Mutating a minibinder against a Kocuria chagasin-domain protein

The target was the proteinase inhibitor I42 chagasin domain-containing protein from Kocuria.

Target sequence: MPGRSQSLDLEVGEKAYIDLGEVNIGVGDTWGAAGDFDQEVVSTDVDHQNCGDAPGSPCTGPNSFVVEGLSPGSTTVNLQYCFRSEIELGCPGGVEPDAKTREPIVLEVTVH

Starting minibinder sequence: PLSLAEAARRAARLAAEETGIKAREYRIRPRPDAGEYIFTLEDENGRRAAYSVKNGEIRRLPPQ

Predicted structure:
């Protein structure tokens, strides 16, 4: 079911936390919203574990995608897993070369 | 099979009916290999209810 388009309905002010499983953010892996979405309709974030001060060290823990309804409307949020790269740069590292591919998640969000 | 949106609406309705919880936050754990969603619903005061939705059936989970 990862990689399928999913519909989500929110009221204004409601939050949904979608469990993304465990991610090693210490080595630069991350989930994030790829591309544009209507930021007046929803806000998004990734809720992740806290890591220590040792950059580059393993730091595996649960990650959740957070969606909050801001105003009535609809938008599509595309979640992508970035393998050891930055989501804001378009994930130049690509998909995991030696592990199972984490498929993108498409959320069709309607706020009421 | 129920959509995520419909499953969440049914879980919210059951939480309100069974416990009086008016959900403001939804924690959603997809379990794709099992064809299941686990919803944890929480109101403004931190009161929680959890539901399993599988094969179109919804069932309340025990307290944690």

All structures here were computed, and each change in binding reflects how a structure prediction model judged the mutant's interface, not a measurement.

The first mutant, E17R, showed a predicted loss in affinity against the starting design, which served as the reference. The binder's E17 sat in its first helix and had no lasting contact with the target, yet with arginine there the model could not place the binder with confidence. The mutation reversed a charge, which can disturb a helix or its neighbors, but the contacts did not explain the loss.

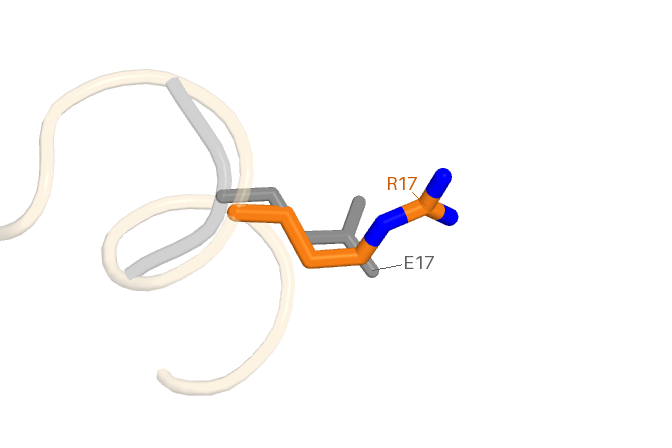
The binder's E17R mutation, with the old side chain in gray and the new one in orange; target residues are blue in these close-ups, though none is near enough to appear here. Here and below, any dashes link polar atoms that lie close in one sampled model; only those that persist from model to model count as bonds in the text.

Y26H was likely about neutral for binding, and the reference stayed as it was. Y26 lay in the binder's first strand, where its backbone hydrogen-bonded to the target's K15 and Y17 and it rested against the target's A16. Histidine kept the backbone bonds but leaned on the target's E14 in place of A16, while the binder's A5 lost touch with the target's L8. Pairing between strands runs through main-chain atoms, which may be why a smaller, more polar ring was tolerated.

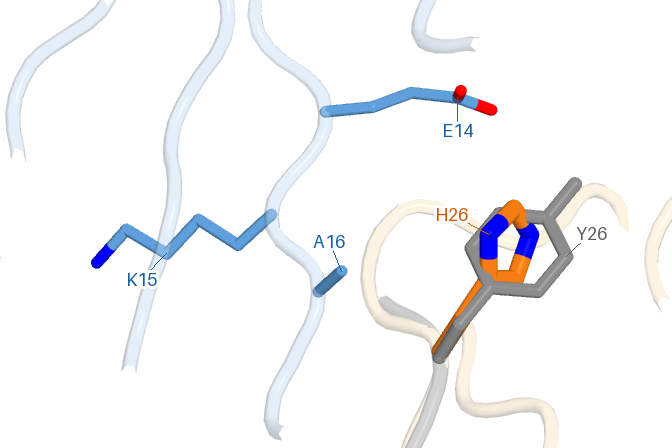
Y26H on the binder, with the target's E14, K15 and A16.

With I28V and P32L together, the predicted interaction suffered badly. The binder's I28, further along the first strand, had made backbone hydrogen bonds to the target's Y17 and D19 and nestled against its I18. P32, in the following loop, had touched the target's M1 and P2. The mutant had no reliable docked structure. Valine shortened a hydrophobic side chain and leucine freed a backbone that proline had restrained, but this mutant alone could not tell the two effects apart.

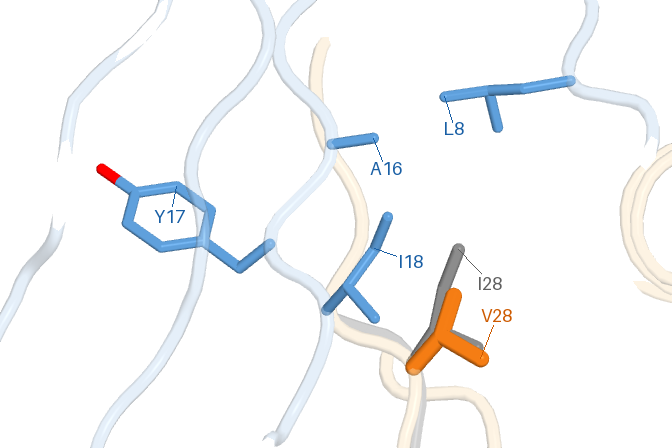
The binder's I28V mutation beside the target's L8, A16, Y17 and I18.

The L4V mutant was predicted to bind much more weakly. In the reference, L4 in the binder's first helix lay against the target's Q6; with valine, the model no longer settled on a binding position. Valine is shorter than leucine and branches close to the backbone, which suits helices less well. Either a poorer fit against the target or a less stable helix could have been responsible.

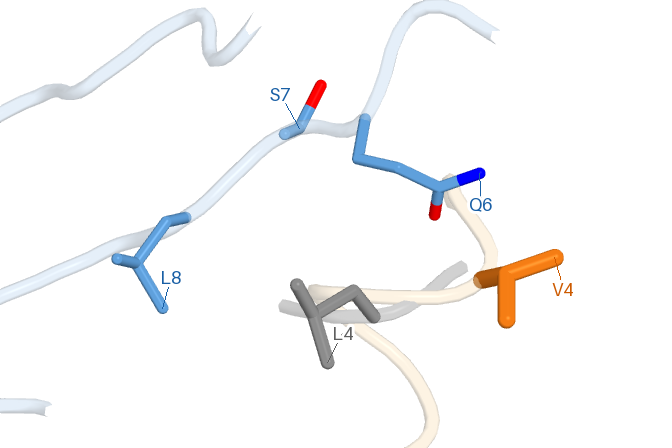
L4V laid onto the reference pose, near the target's Q6, S7 and L8.

A5S with P32E was expected to leave the binder far less able to bind. The binder's A5, also in the first helix, had formed a backbone hydrogen bond with the target's S7 and fitted against S7 and L8. Serine brought a hydroxyl into that close approach, while glutamate put a charge in the binder loop that had met the target's M1 and P2. The resulting complex was too uncertain to read, and neither mutation could be singled out.

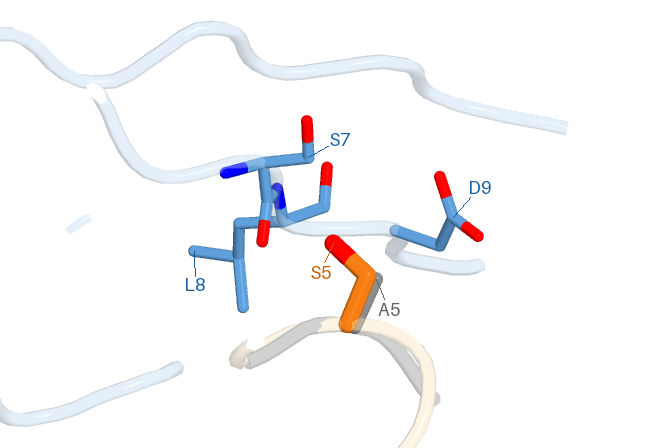
A5S overlaid on the reference pose, with the target's S7, L8 and D9.

R9L brought a large predicted loss in affinity. From the first helix, the binder's R9 had formed a salt bridge with the target's D9. Leucine has neither the charge nor the hydrogen-bond donors to partner an aspartate, and the mutant could not be docked convincingly. Since this was the only mutation, the salt bridge looked like an important anchor for the helix.

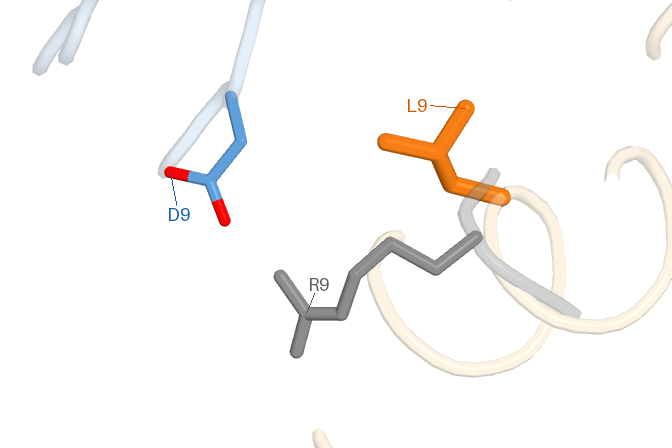
R9L superimposed on the reference pose, opposite the target's D9.

Pairing A5S with P32D was likely very detrimental to binding. The binder's A5 contacts with the target's S7 and L8 were again in play, as were its P32 contacts with the target's M1 and P2, and again no trustworthy complex emerged. Aspartate did no better in the loop than the longer glutamate. Both mutants combined a serine with an acidic residue, so the cause remained open.

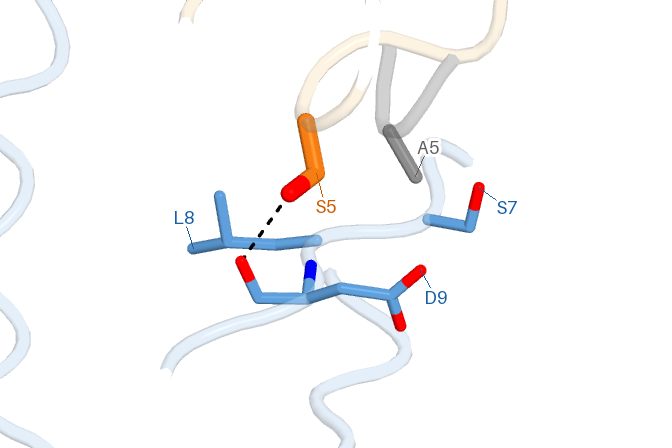
The binder's A5S mutation next to the target's S7, L8 and D9.

The modelled interaction suffered heavily with I28E, and the binder's placement became uncertain. Glutamate could in principle have kept the backbone bonds from the binder's position 28 to the target's Y17 and D19. However, it put a negative charge where isoleucine had met the target's hydrophobic I18. The cost of shielding that charge from water, along with glutamate's weaker preference for strands, offered a plausible explanation.

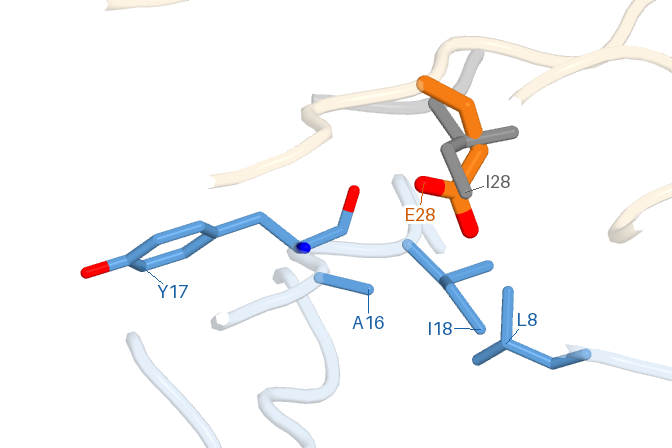
I28E laid onto the reference pose, among the target's L8, A16, Y17 and I18.

All told, P32L on its own was predicted to bind about as well as the reference, and it was not carried forward. Leucine in the binder's loop still touched the target's P2 but no longer M1, and the binder's P30 lost its contact with the target's D19. Proline was evidently not essential at position 32. That pointed to I28V as the likelier cause of the earlier loss with I28V and P32L, although an effect of the combination remained possible.

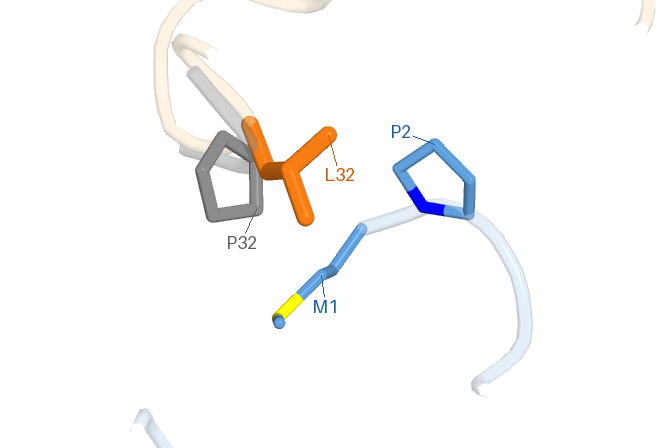
P32L on the binder, with the target's M1 and P2.

P30L with Y37F was thought to leave the binder much less able to bind. P30, in the binder's first strand, had rested on the target's D19, and Y37, in its second strand, had hydrogen-bonded to the target's Q6. Phenylalanine lacks tyrosine's hydroxyl, and leucine placed a larger greasy group near an acidic residue. Either could have hurt, and the model offered no dependable structure to help decide.

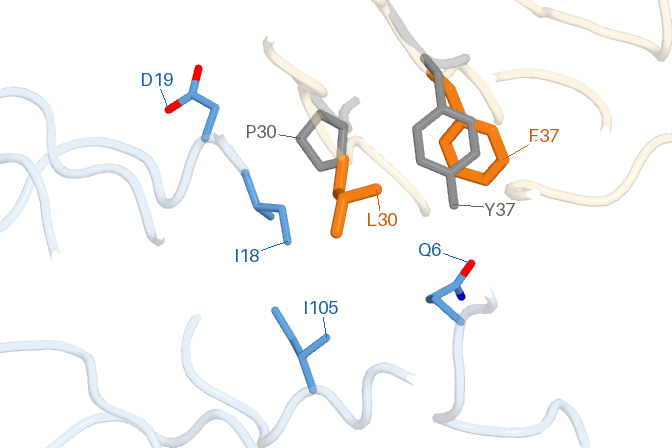
The binder's P30L and Y37F mutations, with the target's Q6, I18, D19 and I105.

Y26W with I58V gave a predicted gain in affinity, and this mutant became the new reference. Like tyrosine, the binder's W26 made backbone bonds to the target's K15 and Y17 and lay against A16. Position 58, in the binder's fourth strand, had no steady contact with the target before or after. Elsewhere, the binder's A5 lost its contact with the target's L8, and its E25 eased away from the target's Y17. The larger tryptophan ring may have covered the target's strand better, but no new contact accounted for the gain, and neither mutation was tested alone.

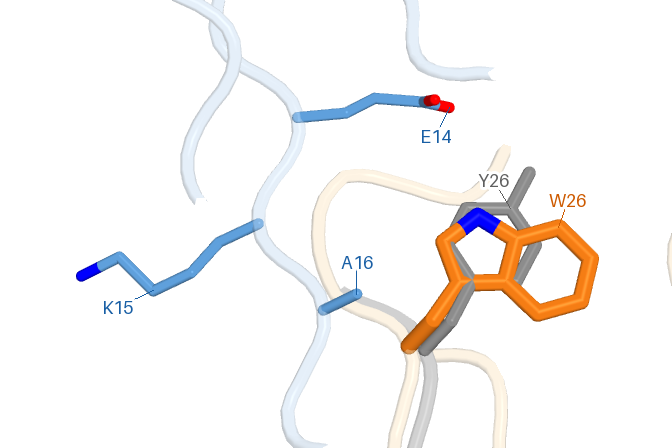
Y26W on the binder, alongside the target's E14, K15 and A16.

Relative to the new reference, L4Y with P32N was likely highly detrimental to binding. The binder's L4 had both leaned on the target's Q6 and hydrogen-bonded to it through the backbone, whereas its P32 only grazed the target's M1. The mutant's position on the target was unresolved. Given the result for L4V, a bulky tyrosine in leucine's place was a reasonable suspect, though the asparagine could not be cleared.

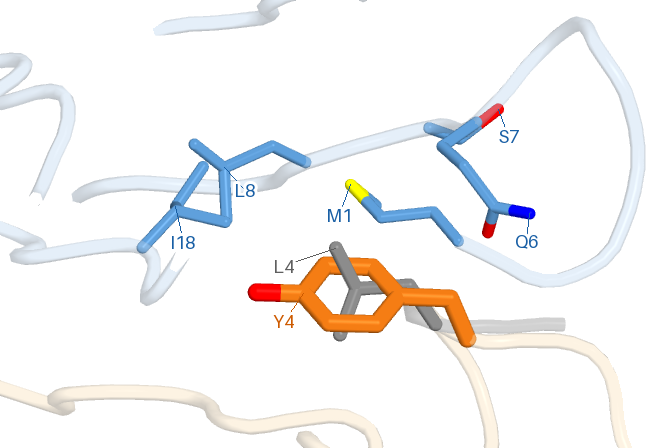
L4Y overlaid on the reference pose, with the target's M1, Q6, S7, L8 and I18.

With E25D and R27Q, the computed interaction suffered severely. Both positions lay in the binder's first strand, where E25 had only brushed the target's K15 and Y17 while R27 lay against Y17. Both replacements were shorter, glutamine removed a positive charge, and aspartate is poorly suited to strands. A weaker strand or less cover for the target's tyrosine might explain why no clear binding position was found, but the mutations were not separated.

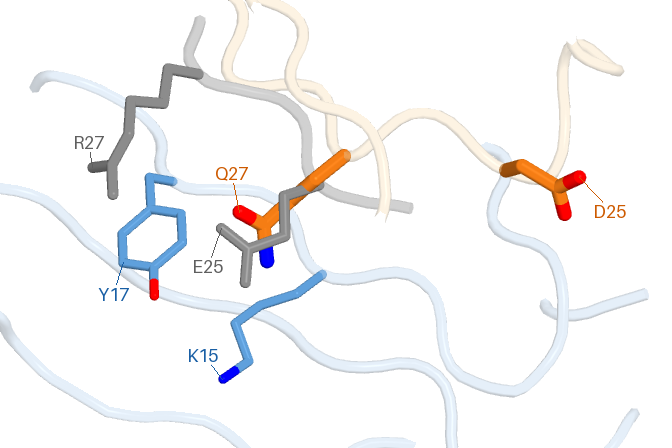
R27Q and E25D superimposed on the reference pose, near the target's K15 and Y17.

The mutant carrying A5V and Y37E was predicted to bind far more weakly, and its complex could not be modelled reliably. Valine added branched bulk where the binder's A5 came close enough to the target's S7 to share a backbone hydrogen bond. Glutamate removed the binder's Y37, which in this reference touched the target's P2 and hydrogen-bonded to its Q6. Crowding at one site and a missing aromatic ring at the other were both credible causes.

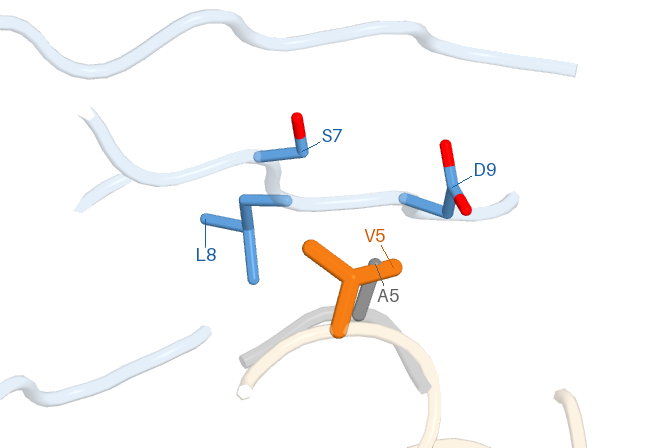
A5V laid onto the reference pose, beside the target's S7, L8 and D9.

A5G with R9N was expected to leave the binder far less able to bind. Glycine removed the methyl group with which the binder's A5 met the target's S7. Asparagine, short and uncharged, could not reproduce the salt bridge from the binder's R9 to the target's D9. The model failed to place this mutant with any certainty, echoing R9L, though glycine might also have loosened the helix.

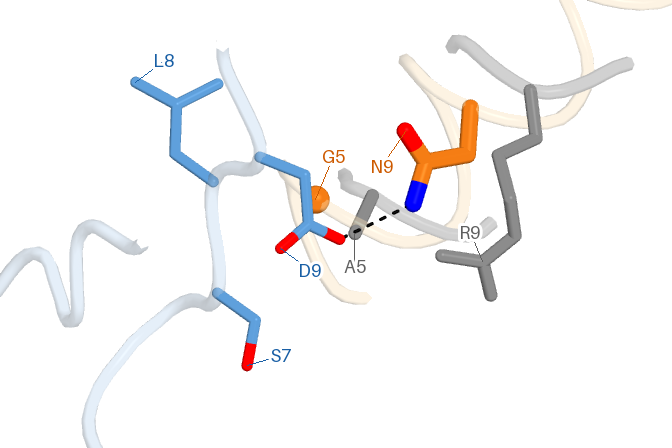
The binder's A5G and R9N mutations, with the target's S7, L8 and D9.

A5G with R27F showed essentially no change in predicted affinity, so the reference was kept. The binder's G5 retained the backbone hydrogen bond to the target's S7 despite losing the snug fit there. Its F27 lay against the target's Y17 as arginine had, a natural role for an aromatic ring, and its E25 regained contact with that same tyrosine. Unless phenylalanine was offsetting a cost, glycine was tolerated, which made R9N the likelier source of the previous loss.

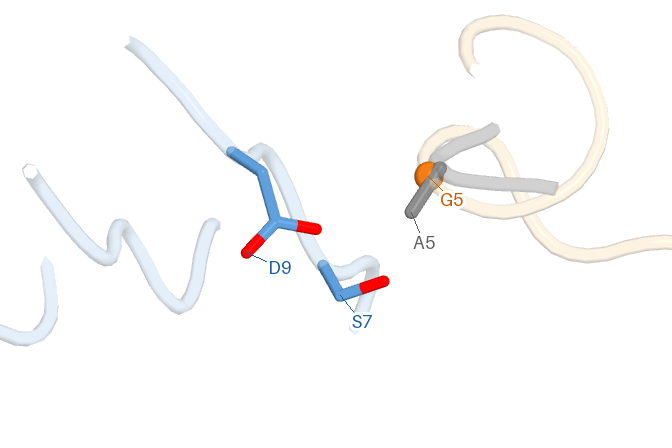
A5G on the binder, facing the target's S7 and D9.

P30D was likely beneficial for binding, and it became the reference, retaining Y26W and I58V. The binder's P30 had rested against the target's M1 and D19. Aspartate kept the contact with M1, added a hydrogen bond to its backbone and formed a salt bridge with the target's R4. It gave up the contact with D19, and the binder's I28 no longer pressed against the target's I18. The gain probably came from the new polar links, which neither proline nor leucine could have supplied with its side chain.

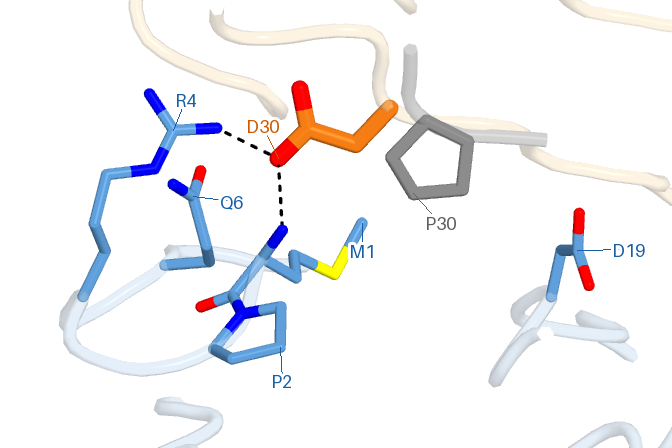
P30D on the binder, with the target's M1, P2, R4, Q6 and D19.

With A5S and E25A, the predicted interaction suffered greatly, and no convincing complex was found. Serine again altered the spot where the binder's A5 met the target's S7, while alanine trimmed the binder's E25, which had only skimmed the target's K15 and Y17. Every mutant containing A5S had now fared badly, with a different partner each time. That cast suspicion on the serine, although it was never tested alone.

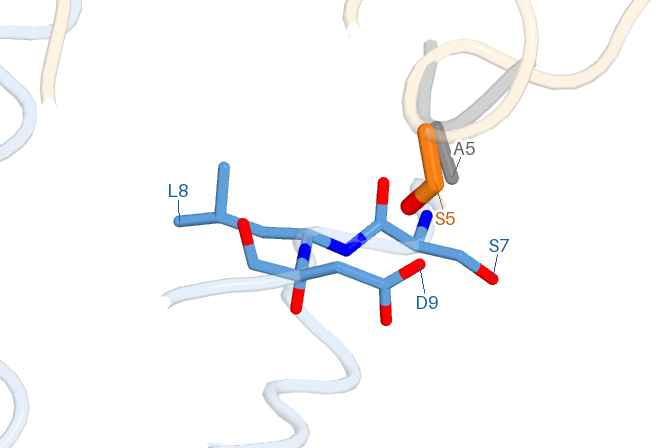
A5S overlaid on the reference pose, near the target's S7, L8 and D9.

The best design overall carried Y26W, P30D and I58V. It was predicted to bind far better than the starting design, and its interface was modelled with confidence.

Final minibinder sequence: PLSLAEAARRAARLAAEETGIKAREWRIRDRPDAGEYIFTLEDENGRRAAYSVKNGEVRRLPPQ

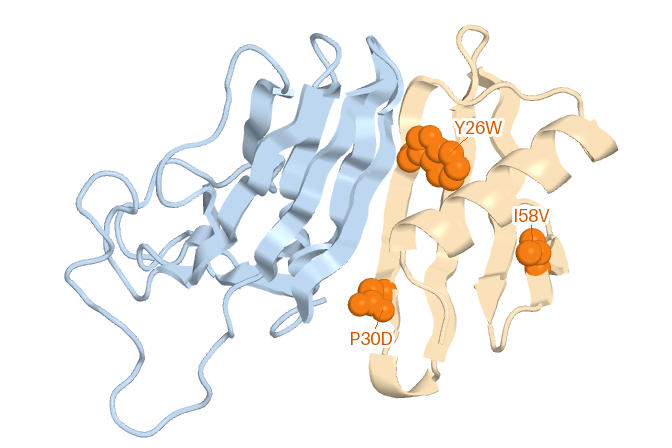
The whole final complex, with the target in pale blue, the binder in pale orange and the side chains that differ from the start as orange spheres.

For this target, the predictions favored a binder strand that paired with the target's K15, Y17 and D19 through the backbones of binder residues 24, 26 and 28. Along that strand they favored a ring at 26, with tryptophan in the best design, and arginine or phenylalanine at 27 against the target's Y17. Isoleucine was preferred at 28, where glutamate, and probably valine, should be avoided. Aspartate at 30 reached the target's M1 and R4 and was the only mutation to improve predicted binding by itself.

On the binder's first helix, the predictions favored leucine at 4 against the target's Q6, alanine or perhaps glycine at 5 against its S7, and arginine at 9 opposite its D9. They argued against valine at 4, losing the charge at 9 and reversing the charge of the binder's E17. On the weaker evidence of double mutants, they also favored keeping the binder's E25, keeping its Y37 to hydrogen-bond with the target's Q6, and avoiding anything larger than alanine at position 5.